Client: The target is a post-transcriptional regulator from Atopococcus tabaci: MTVPLDRDYPMYQDWLKLKASEFTRLGYAKINEKDLWEYLFTYRWKKGRPKRYHQAVKEIMRITVNDYFNFETIKAQVYDVKPMNELDLEGLI

The starting nanobody, numbered sequentially along its chain, is: QVQLVESGGGLVQAGDSLRLACAASGITLDDYSVGWFRQAPGKEREYIARITRVMGTTYYADSVKGRYTISRDNAKNTAYLQMNSLKPEDTANYYCAASEYSVWGSSPSAYNYWGQGTQVTVSS

Backbone model:
Amino acid sequence: MTVPLDRDYPMYQDWLKLKASEFTRLGYAKINEKDLWEYLFTYRWKKGRPKRYHQAVKEIMRITVNDYFNFETIKAQVYDVKPMNELDLEGLI
Amino acid sequence: QVQLVESGGGLVQAGDSLRLACAASGITLDDYSVGWFRQAPGKEREYIARITRVMGTTYYADSVKGRYTISRDNAKNTAYLQMNSLKPEDTANYYCAASEYSVWGSSPSAYNYWGQGTQVTVSS
């Protein structure tokens, strides 16, 4: 139970795993589906998620390895974000 | 059973160096981000440094930047905090912690496992 407890994560988890498999085939096996979710939740979707499911899936499938590296090396230092395993006000874990 | 055990603390003079170690068992530390925190009596726990799981990117709190270096040795399943140019205000109990999150981790809430702490005392 160490993945952020966001209500939408289970809905995208299989797509995130598929994208992570693509990264593995490209030689980047250390980037897993939880890392991709961390990128989306804390940075790319910080100002809002796509409203439609298929739009969100399209954004997931477009993530590049360079997007993740830039997130880790540059953006995350500037935008230190609280972990999402803290409770959602409307959702209880 | 997961255990993180800090060592290397002690009493030193201002300007000295110390190296803290955080030995892990029950997990493979390479699969985790590692953070160091400290807590002085009567104060809140303070984030000091972390090293990320994916790229080994290091982050430091402004209070220690340039003086401390975090690293890890995966063969020894151990993380380290090299502390140089120590000051009396660095006096605290130092904790290592491990997290499944790669990047976010200046908050204690980000960490799944914690060590018991090792005391560092810096006299003038």

Consultant: All the structures and binding outcomes here are computed predictions, not laboratory measurements.

Client: What is the expected effect of M55T with Y101G on binding?

Consultant: They are expected to diminish it greatly, so the starting design stays. The binder's Met55, in CDR2, lies against target Phe69, Glu72 and Thr73, and its Tyr101, in CDR3, rests on target Val3. The variant has no reliable placement. Shrinking both side chains plausibly removes useful contact, but neither mutation can be blamed alone.

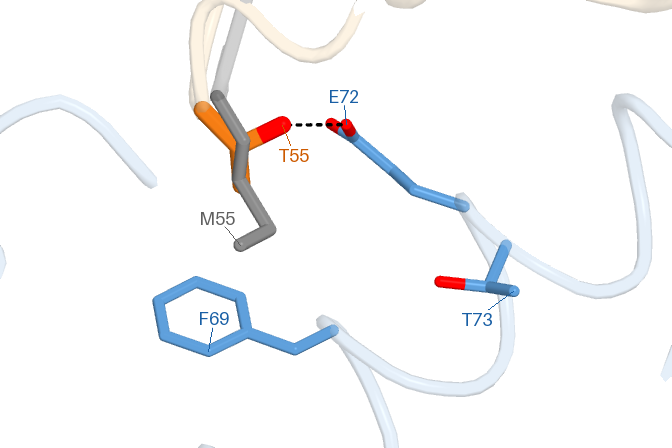
M55T beside target Phe69, Glu72 and Thr73, with the old side chain gray, the new one orange and target residues blue. Each close-up shows one of several predicted models, with close polar atoms joined by dashes; some don't hold up in repeat predictions, and the text doesn't count them.

Client: Is R50K with T58N a downgrade from the starting design?

Consultant: No, it is a predicted upgrade, and both CDR2 mutations are carried forward. The binder's Arg50 only grazes target Asp80, whereas Lys50 meets target Ala76 and hydrogen bonds to its backbone. Binder position 58 has no lasting contact before or after. Elsewhere, the binder gains contacts with target Lys75 and Val78 but loses hydrogen bonds to Glu72 and Glu38. Lysine looks the likelier contributor, though this trial cannot separate the two.

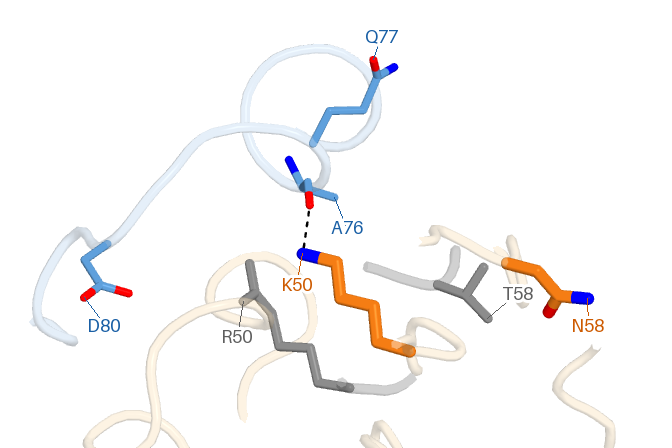
R50K and T58N, with target Ala76, Gln77 and Asp80.

Client: Predict the consequence of S109I for target engagement.

Consultant: Probably much weaker engagement, so Ser109 stays in the binder's CDR3. It hydrogen bonds to target Glu86, while isoleucine has no hydroxyl and finds no steady partner. Binder Lys50 also loses target Ala76, and binder Trp104 loses its hydrogen bond to target Glu38, suggesting that the disturbance spreads.

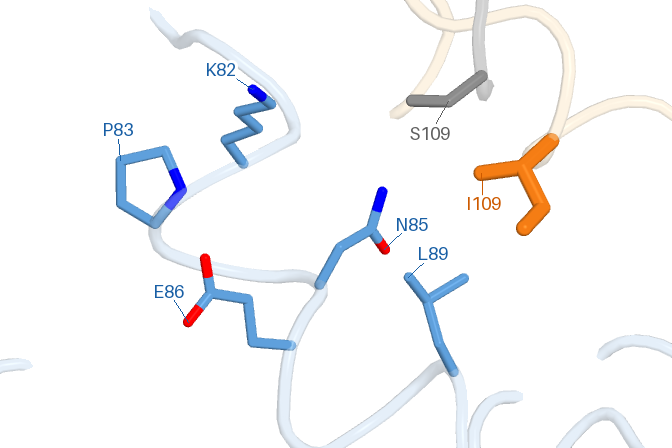
S109I, with target Lys82, Pro83, Asn85, Glu86 and Leu89.

Client: Is E100G likely to harm binding?

Consultant: Yes, it is predicted to be very harmful, and it is dropped. In the best design so far, Glu100 of CDR3 merely brushes target Met1, yet the glycine variant cannot be placed with confidence. That contact does not explain the loss. Glycine may make the loop too flexible.

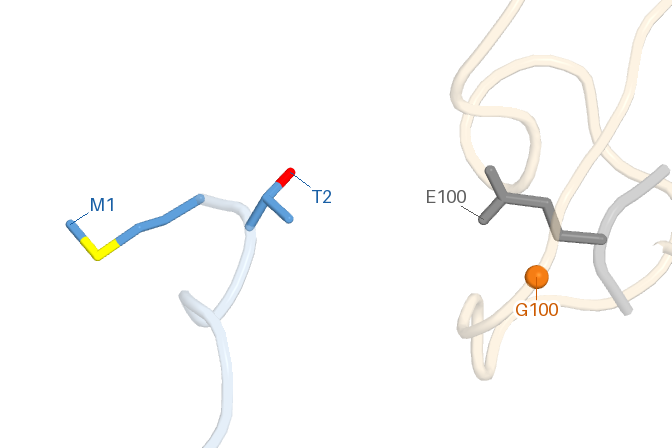
E100G, with target Met1 and Thr2.

Client: Does Y101R retain, exceed or fall short of the binding of the best design so far?

Consultant: It exceeds it in the predictions and is kept. The binder's Tyr101 at this stage leans against target Glu38, and arginine forms a salt bridge with that residue instead. The binder shifts, giving up contacts with target Pro83 and Val78. Pairing a positive side chain with this acidic spot on a helix appears to outweigh those losses.

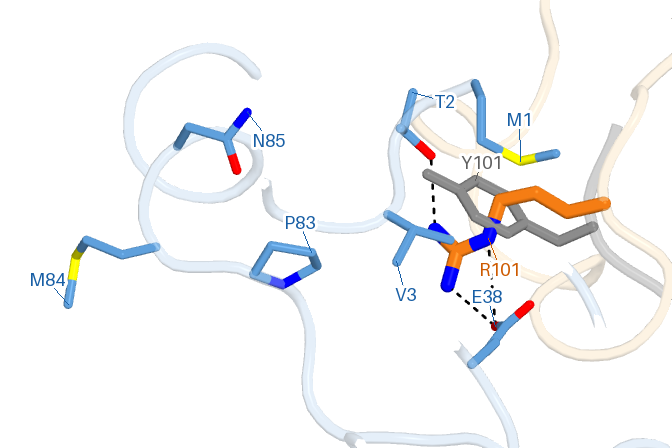
Y101R, with target residues including Val3, Glu38 and Pro83.

Client: Is T52Y worth pursuing?

Consultant: Yes, it is predicted to bind better, and it joins the best design so far. Thr52, in the binder's CDR2, touches and hydrogen bonds to target Glu72. Tyrosine stretches across target Glu72, Ala76 and Asp80, hydrogen bonding to Asp80 and the Ala76 backbone. Its advantage is probably reach, with a ring to cover the helix and a hydroxyl at the tip. As the binder shifts, its Val54 gains target Phe69 and its Arg101 gains a hydrogen bond to the target's Lys34 backbone, although contacts with target Gln77 and Phe71 go.

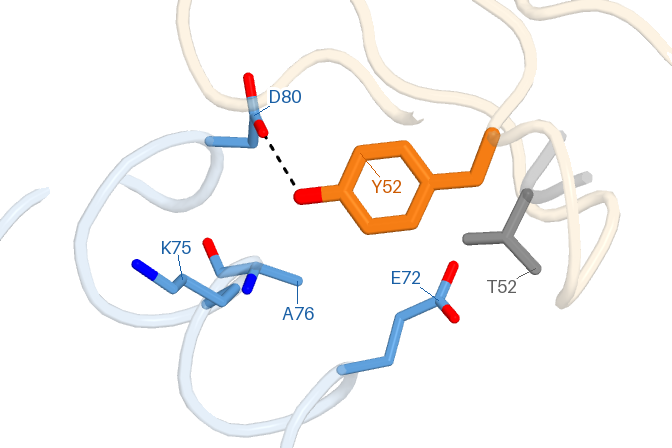
T52Y, with target Glu72, Lys75, Ala76 and Asp80.

Client: How is R101L expected to affect binding?

Consultant: It is expected to diminish it sharply, so arginine stays. The binder's Arg101 now forms salt bridges with target Asp35 and Glu38, lies along Lys34 and hydrogen bonds to that residue's backbone. Leucine scarcely reaches Glu38, and the binder moves. A shorter, uncharged side chain seems a poor match for this acidic pair.

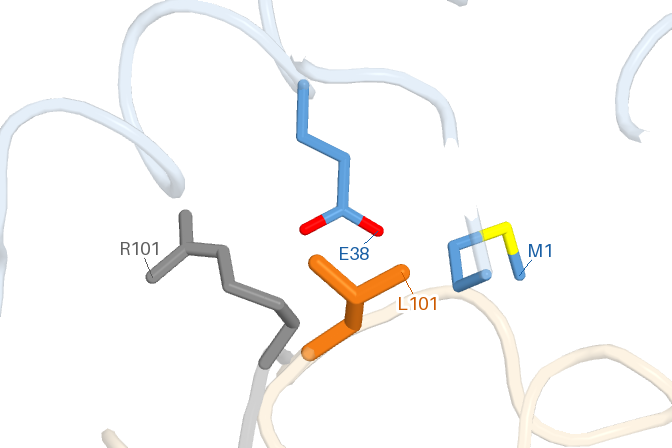
R101L, with the old binder laid onto the new pose beside target Met1 and Glu38.

Client: Should R101S count as a downgrade?

Consultant: Yes, a large predicted downgrade, and it is not kept. With serine, no dependable binding arrangement emerges. Although polar, it is short and neutral, so it presumably cannot replace arginine's salt bridges to target Asp35 and Glu38.

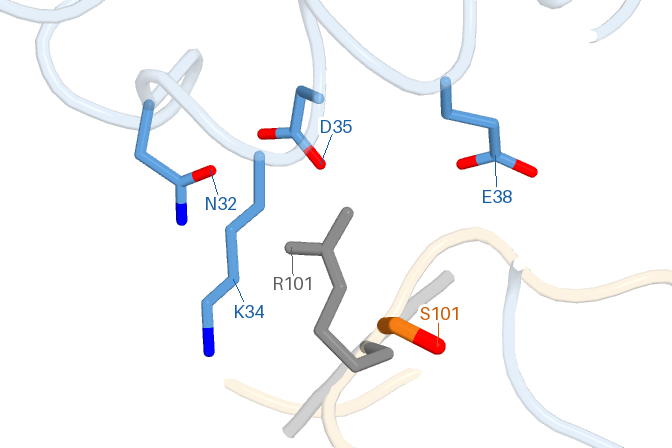
R101S, with target Asn32, Lys34, Asp35 and Glu38.

Client: What do V54I and R101G together mean for engagement?

Consultant: Much weaker engagement is predicted, and neither is adopted. Val54, in the binder's CDR2, nestles among target Lys30, Ile31, Tyr68 and Phe69. The variant's position on the target is uncertain. Isoleucine might crowd that site, and glycine removes the charged side chain of binder Arg101, but their effects cannot be told apart.

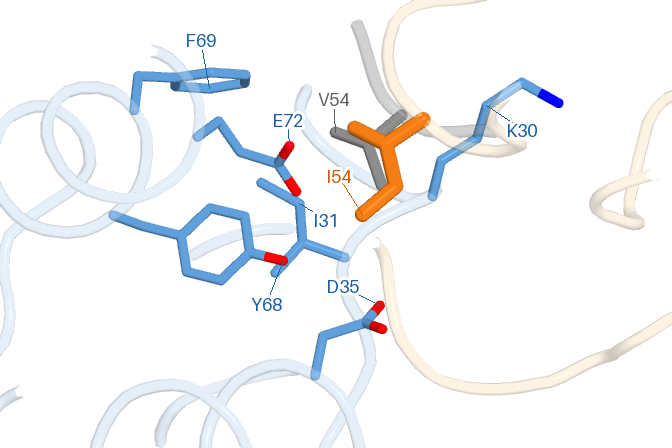
V54I, with target residues including Lys30, Ile31, Tyr68 and Phe69.

Client: Is R53N with W104Y likely to be harmful?

Consultant: Yes, severe harm is predicted, and both are set aside. The binder's Arg53, in CDR2, forms a salt bridge with target Asp35 and a hydrogen bond to the Lys30 backbone. Its Trp104, in CDR3, hydrogen bonds to target Glu38 and lies against Glu38, Glu72, Lys75 and Tyr79. The variant yields no convincing complex. The lost charge, the smaller ring or both could be responsible.

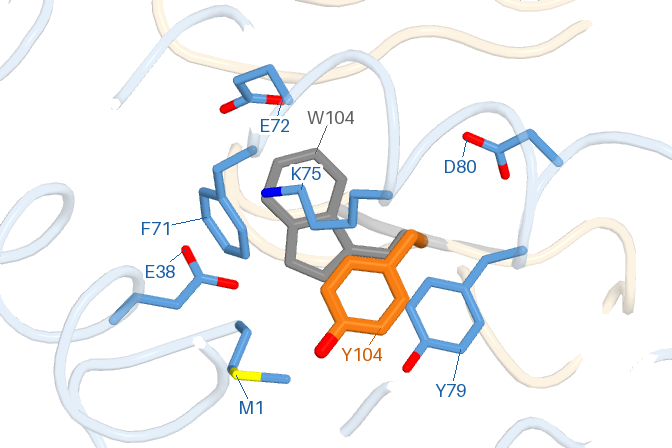
W104Y, with target residues including Glu38, Glu72, Lys75 and Tyr79.

Client: Does V54S with G105V match, exceed or fall short of the best design so far?

Consultant: Its computed binding falls far short, so it is discarded. Binder Ser54 keeps target Tyr68 and adds a hydrogen bond to Glu72, but lacks valine's contacts with Lys30, Ile31 and Phe69. In CDR3, Val105 preserves glycine's backbone hydrogen bond to target Asp80. The binder shifts, and its Lys50 and Tyr52 no longer fit closely against Asp80. Lost nonpolar contact at 54 and added bulk at 105 are both plausible causes.

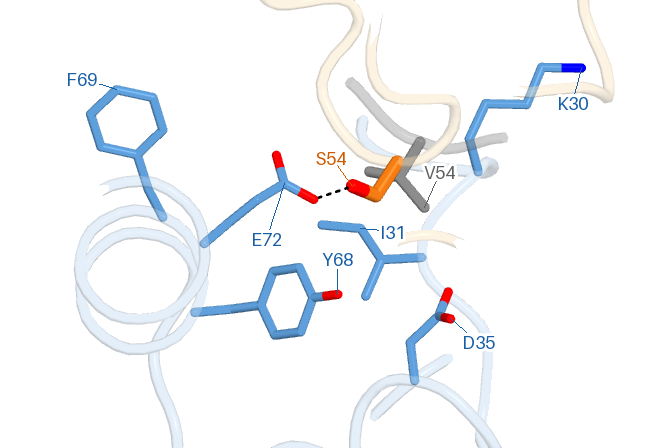
V54S, with target residues including Ile31, Tyr68, Phe69 and Glu72.

Client: Is G105Y worth taking further?

Consultant: No, it is predicted to bind far worse. The binder's Gly105 holds target Asp80 through its backbone, and with tyrosine there is no trustworthy fit. Such a close approach may leave no room for a ring, or the loop may need a bend that glycine adopts easily.

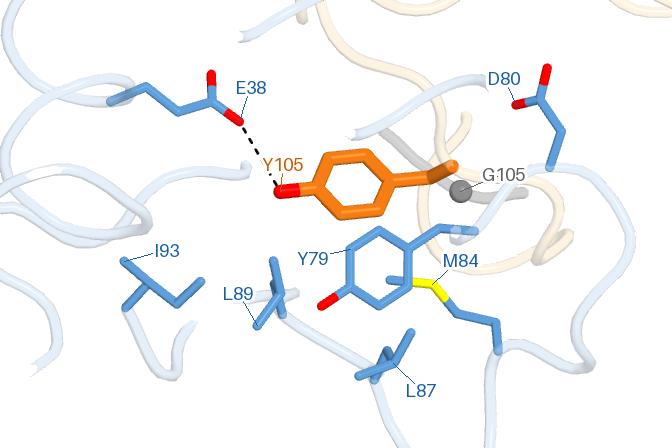
G105Y, with target residues including Glu38, Tyr79, Asp80 and Met84.

Client: What effect should I expect from R101F?

Consultant: Expect greatly diminished binding, so arginine remains. The phenylalanine variant has no clear placement. Its ring offers bulk but no charge for target Asp35 and Glu38, which suggests that size alone is not enough here.

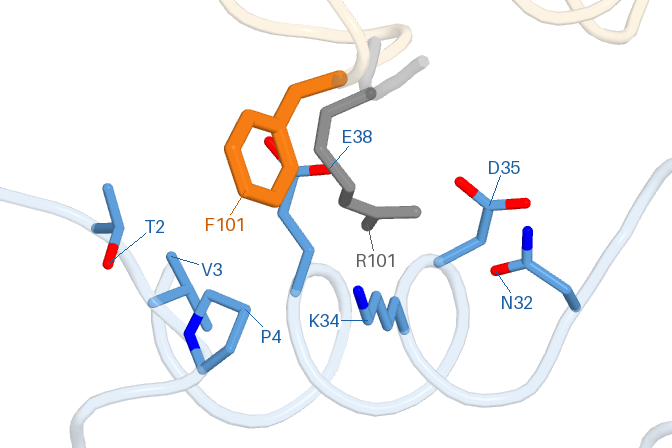
R101F, with target residues including Val3, Lys34, Asp35 and Glu38.

Client: Would V54G be a step down from the best design so far?

Consultant: Yes, a steep one in the predictions, and valine stays. Glycine removes the side chain that sits among target Lys30, Ile31, Tyr68 and Phe69, and the bound arrangement becomes uncertain. An unfilled nonpolar patch and a looser CDR2 could both contribute.

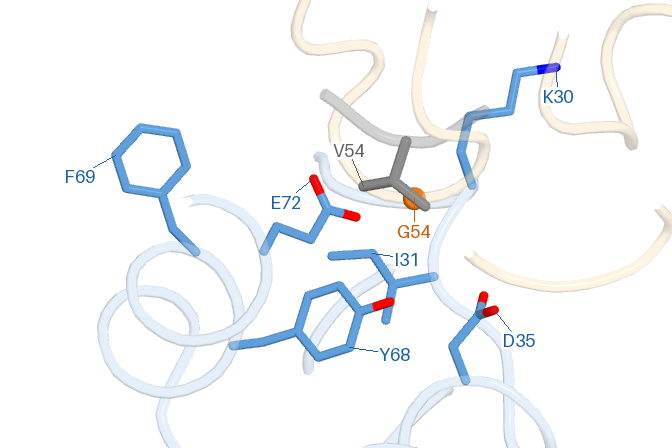
V54G, with target residues including Lys30, Ile31, Tyr68 and Phe69.

Client: Predict what V54A does to engagement.

Consultant: Modelled engagement is much weaker, so the mutation is dropped. Of valine's partners, binder Ala54 keeps only target Tyr68. The binder repositions, its Met55 settling against target Tyr28, Ile31 and Tyr68, while its Lys50 salt bridge and Tyr52 hydrogen bond to target Asp80 break. Valine's branched side chain apparently helps hold the rest of CDR2 in register.

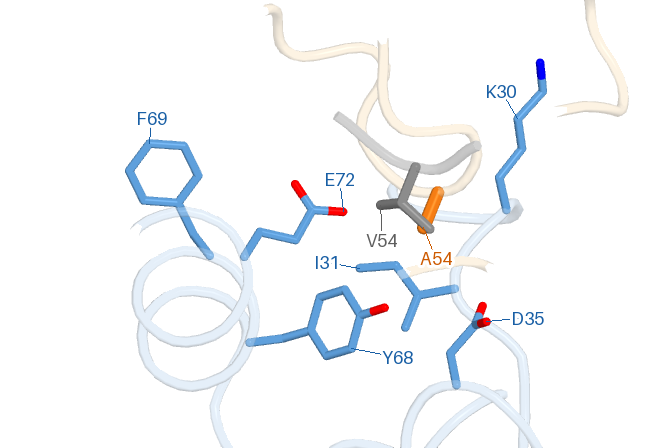
V54A, with target residues including Lys30, Ile31, Tyr68 and Phe69.

Client: Is R101V likely to hurt binding?

Consultant: Yes, it is expected to hurt badly and is not retained. Binder Val101 still touches target Lys34 and Glu38, but arginine's salt bridges and hydrogen bond are gone. The shifted binder gains other contacts, including a salt bridge from its Glu100 to target Lys34, yet these do not seem to compensate.

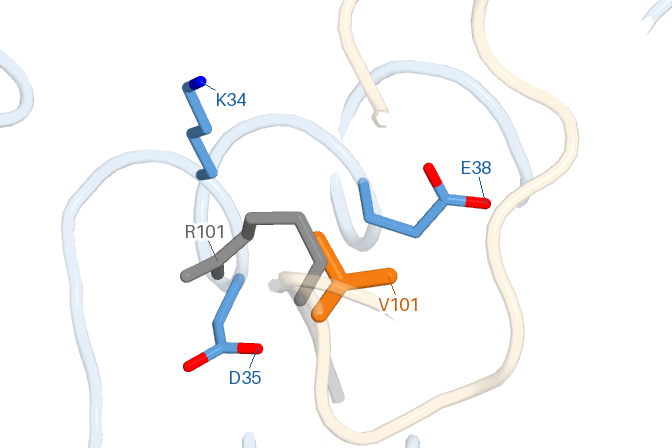
R101V, with the old binder laid onto the new pose beside target Lys34, Asp35 and Glu38.

Client: Does K50R retain, exceed or fall short of the binding of the best design so far?

Consultant: It is predicted to fall far short, so lysine stays. The binder's Lys50 now sits against target Asp80 in a salt bridge, and restoring arginine leaves no well-defined complex. Both are positive, so the difference is probably shape. Arginine's broader tip may not fit in a design that now includes Tyr52.

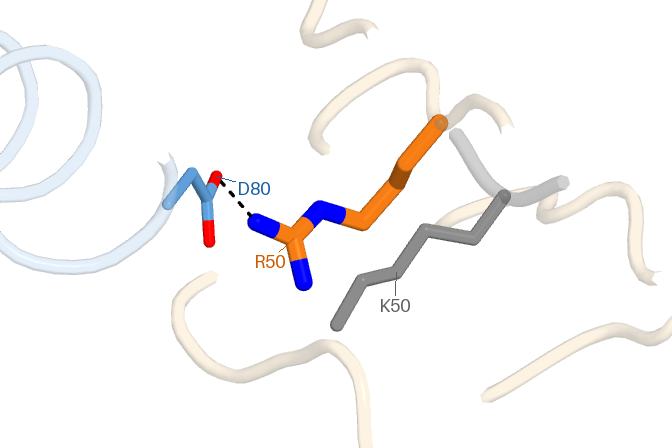
K50R, with target Asp80.

Client: Which design is best overall?

Consultant: The one carrying R50K, T52Y, T58N and Y101R. It is predicted to bind far better than the start, with a confidently modelled interface: QVQLVESGGGLVQAGDSLRLACAASGITLDDYSVGWFRQAPGKEREYIAKIYRVMGTNYYADSVKGRYTISRDNAKNTAYLQMNSLKPEDTANYYCAASERSVWGSSPSAYNYWGQGTQVTVSS

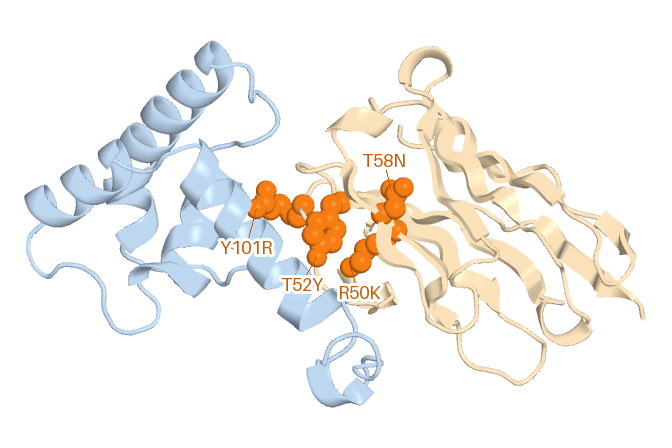
The whole final complex, with the target pale blue, the binder pale orange and the side chains that differ from the start as orange spheres.

Client: What does this target want from a binder?

Consultant: The predictions favor positive side chains facing its acidic residues: binder Arg101 at target Asp35 and Glu38, and binder Lys50 at target Asp80. They also favor tyrosine at binder position 52 to span the helical surface from target Glu72 to Asp80, and valine at 54 to fill the patch around target Ile31, Tyr68 and Phe69. Binder Gly105 seems to let the backbone approach target Asp80. The binder's Arg53 and Trp104 look worth keeping too, though the evidence covers them only as a pair.

The predictions argue against neutral replacements for binder Arg101, smaller residues at 54, a bulky ring at 105 and arginine at 50 in the final setting. They also advise care with binder Glu100 and Ser109, where replacement in an earlier design is costly despite their modest contact with the target.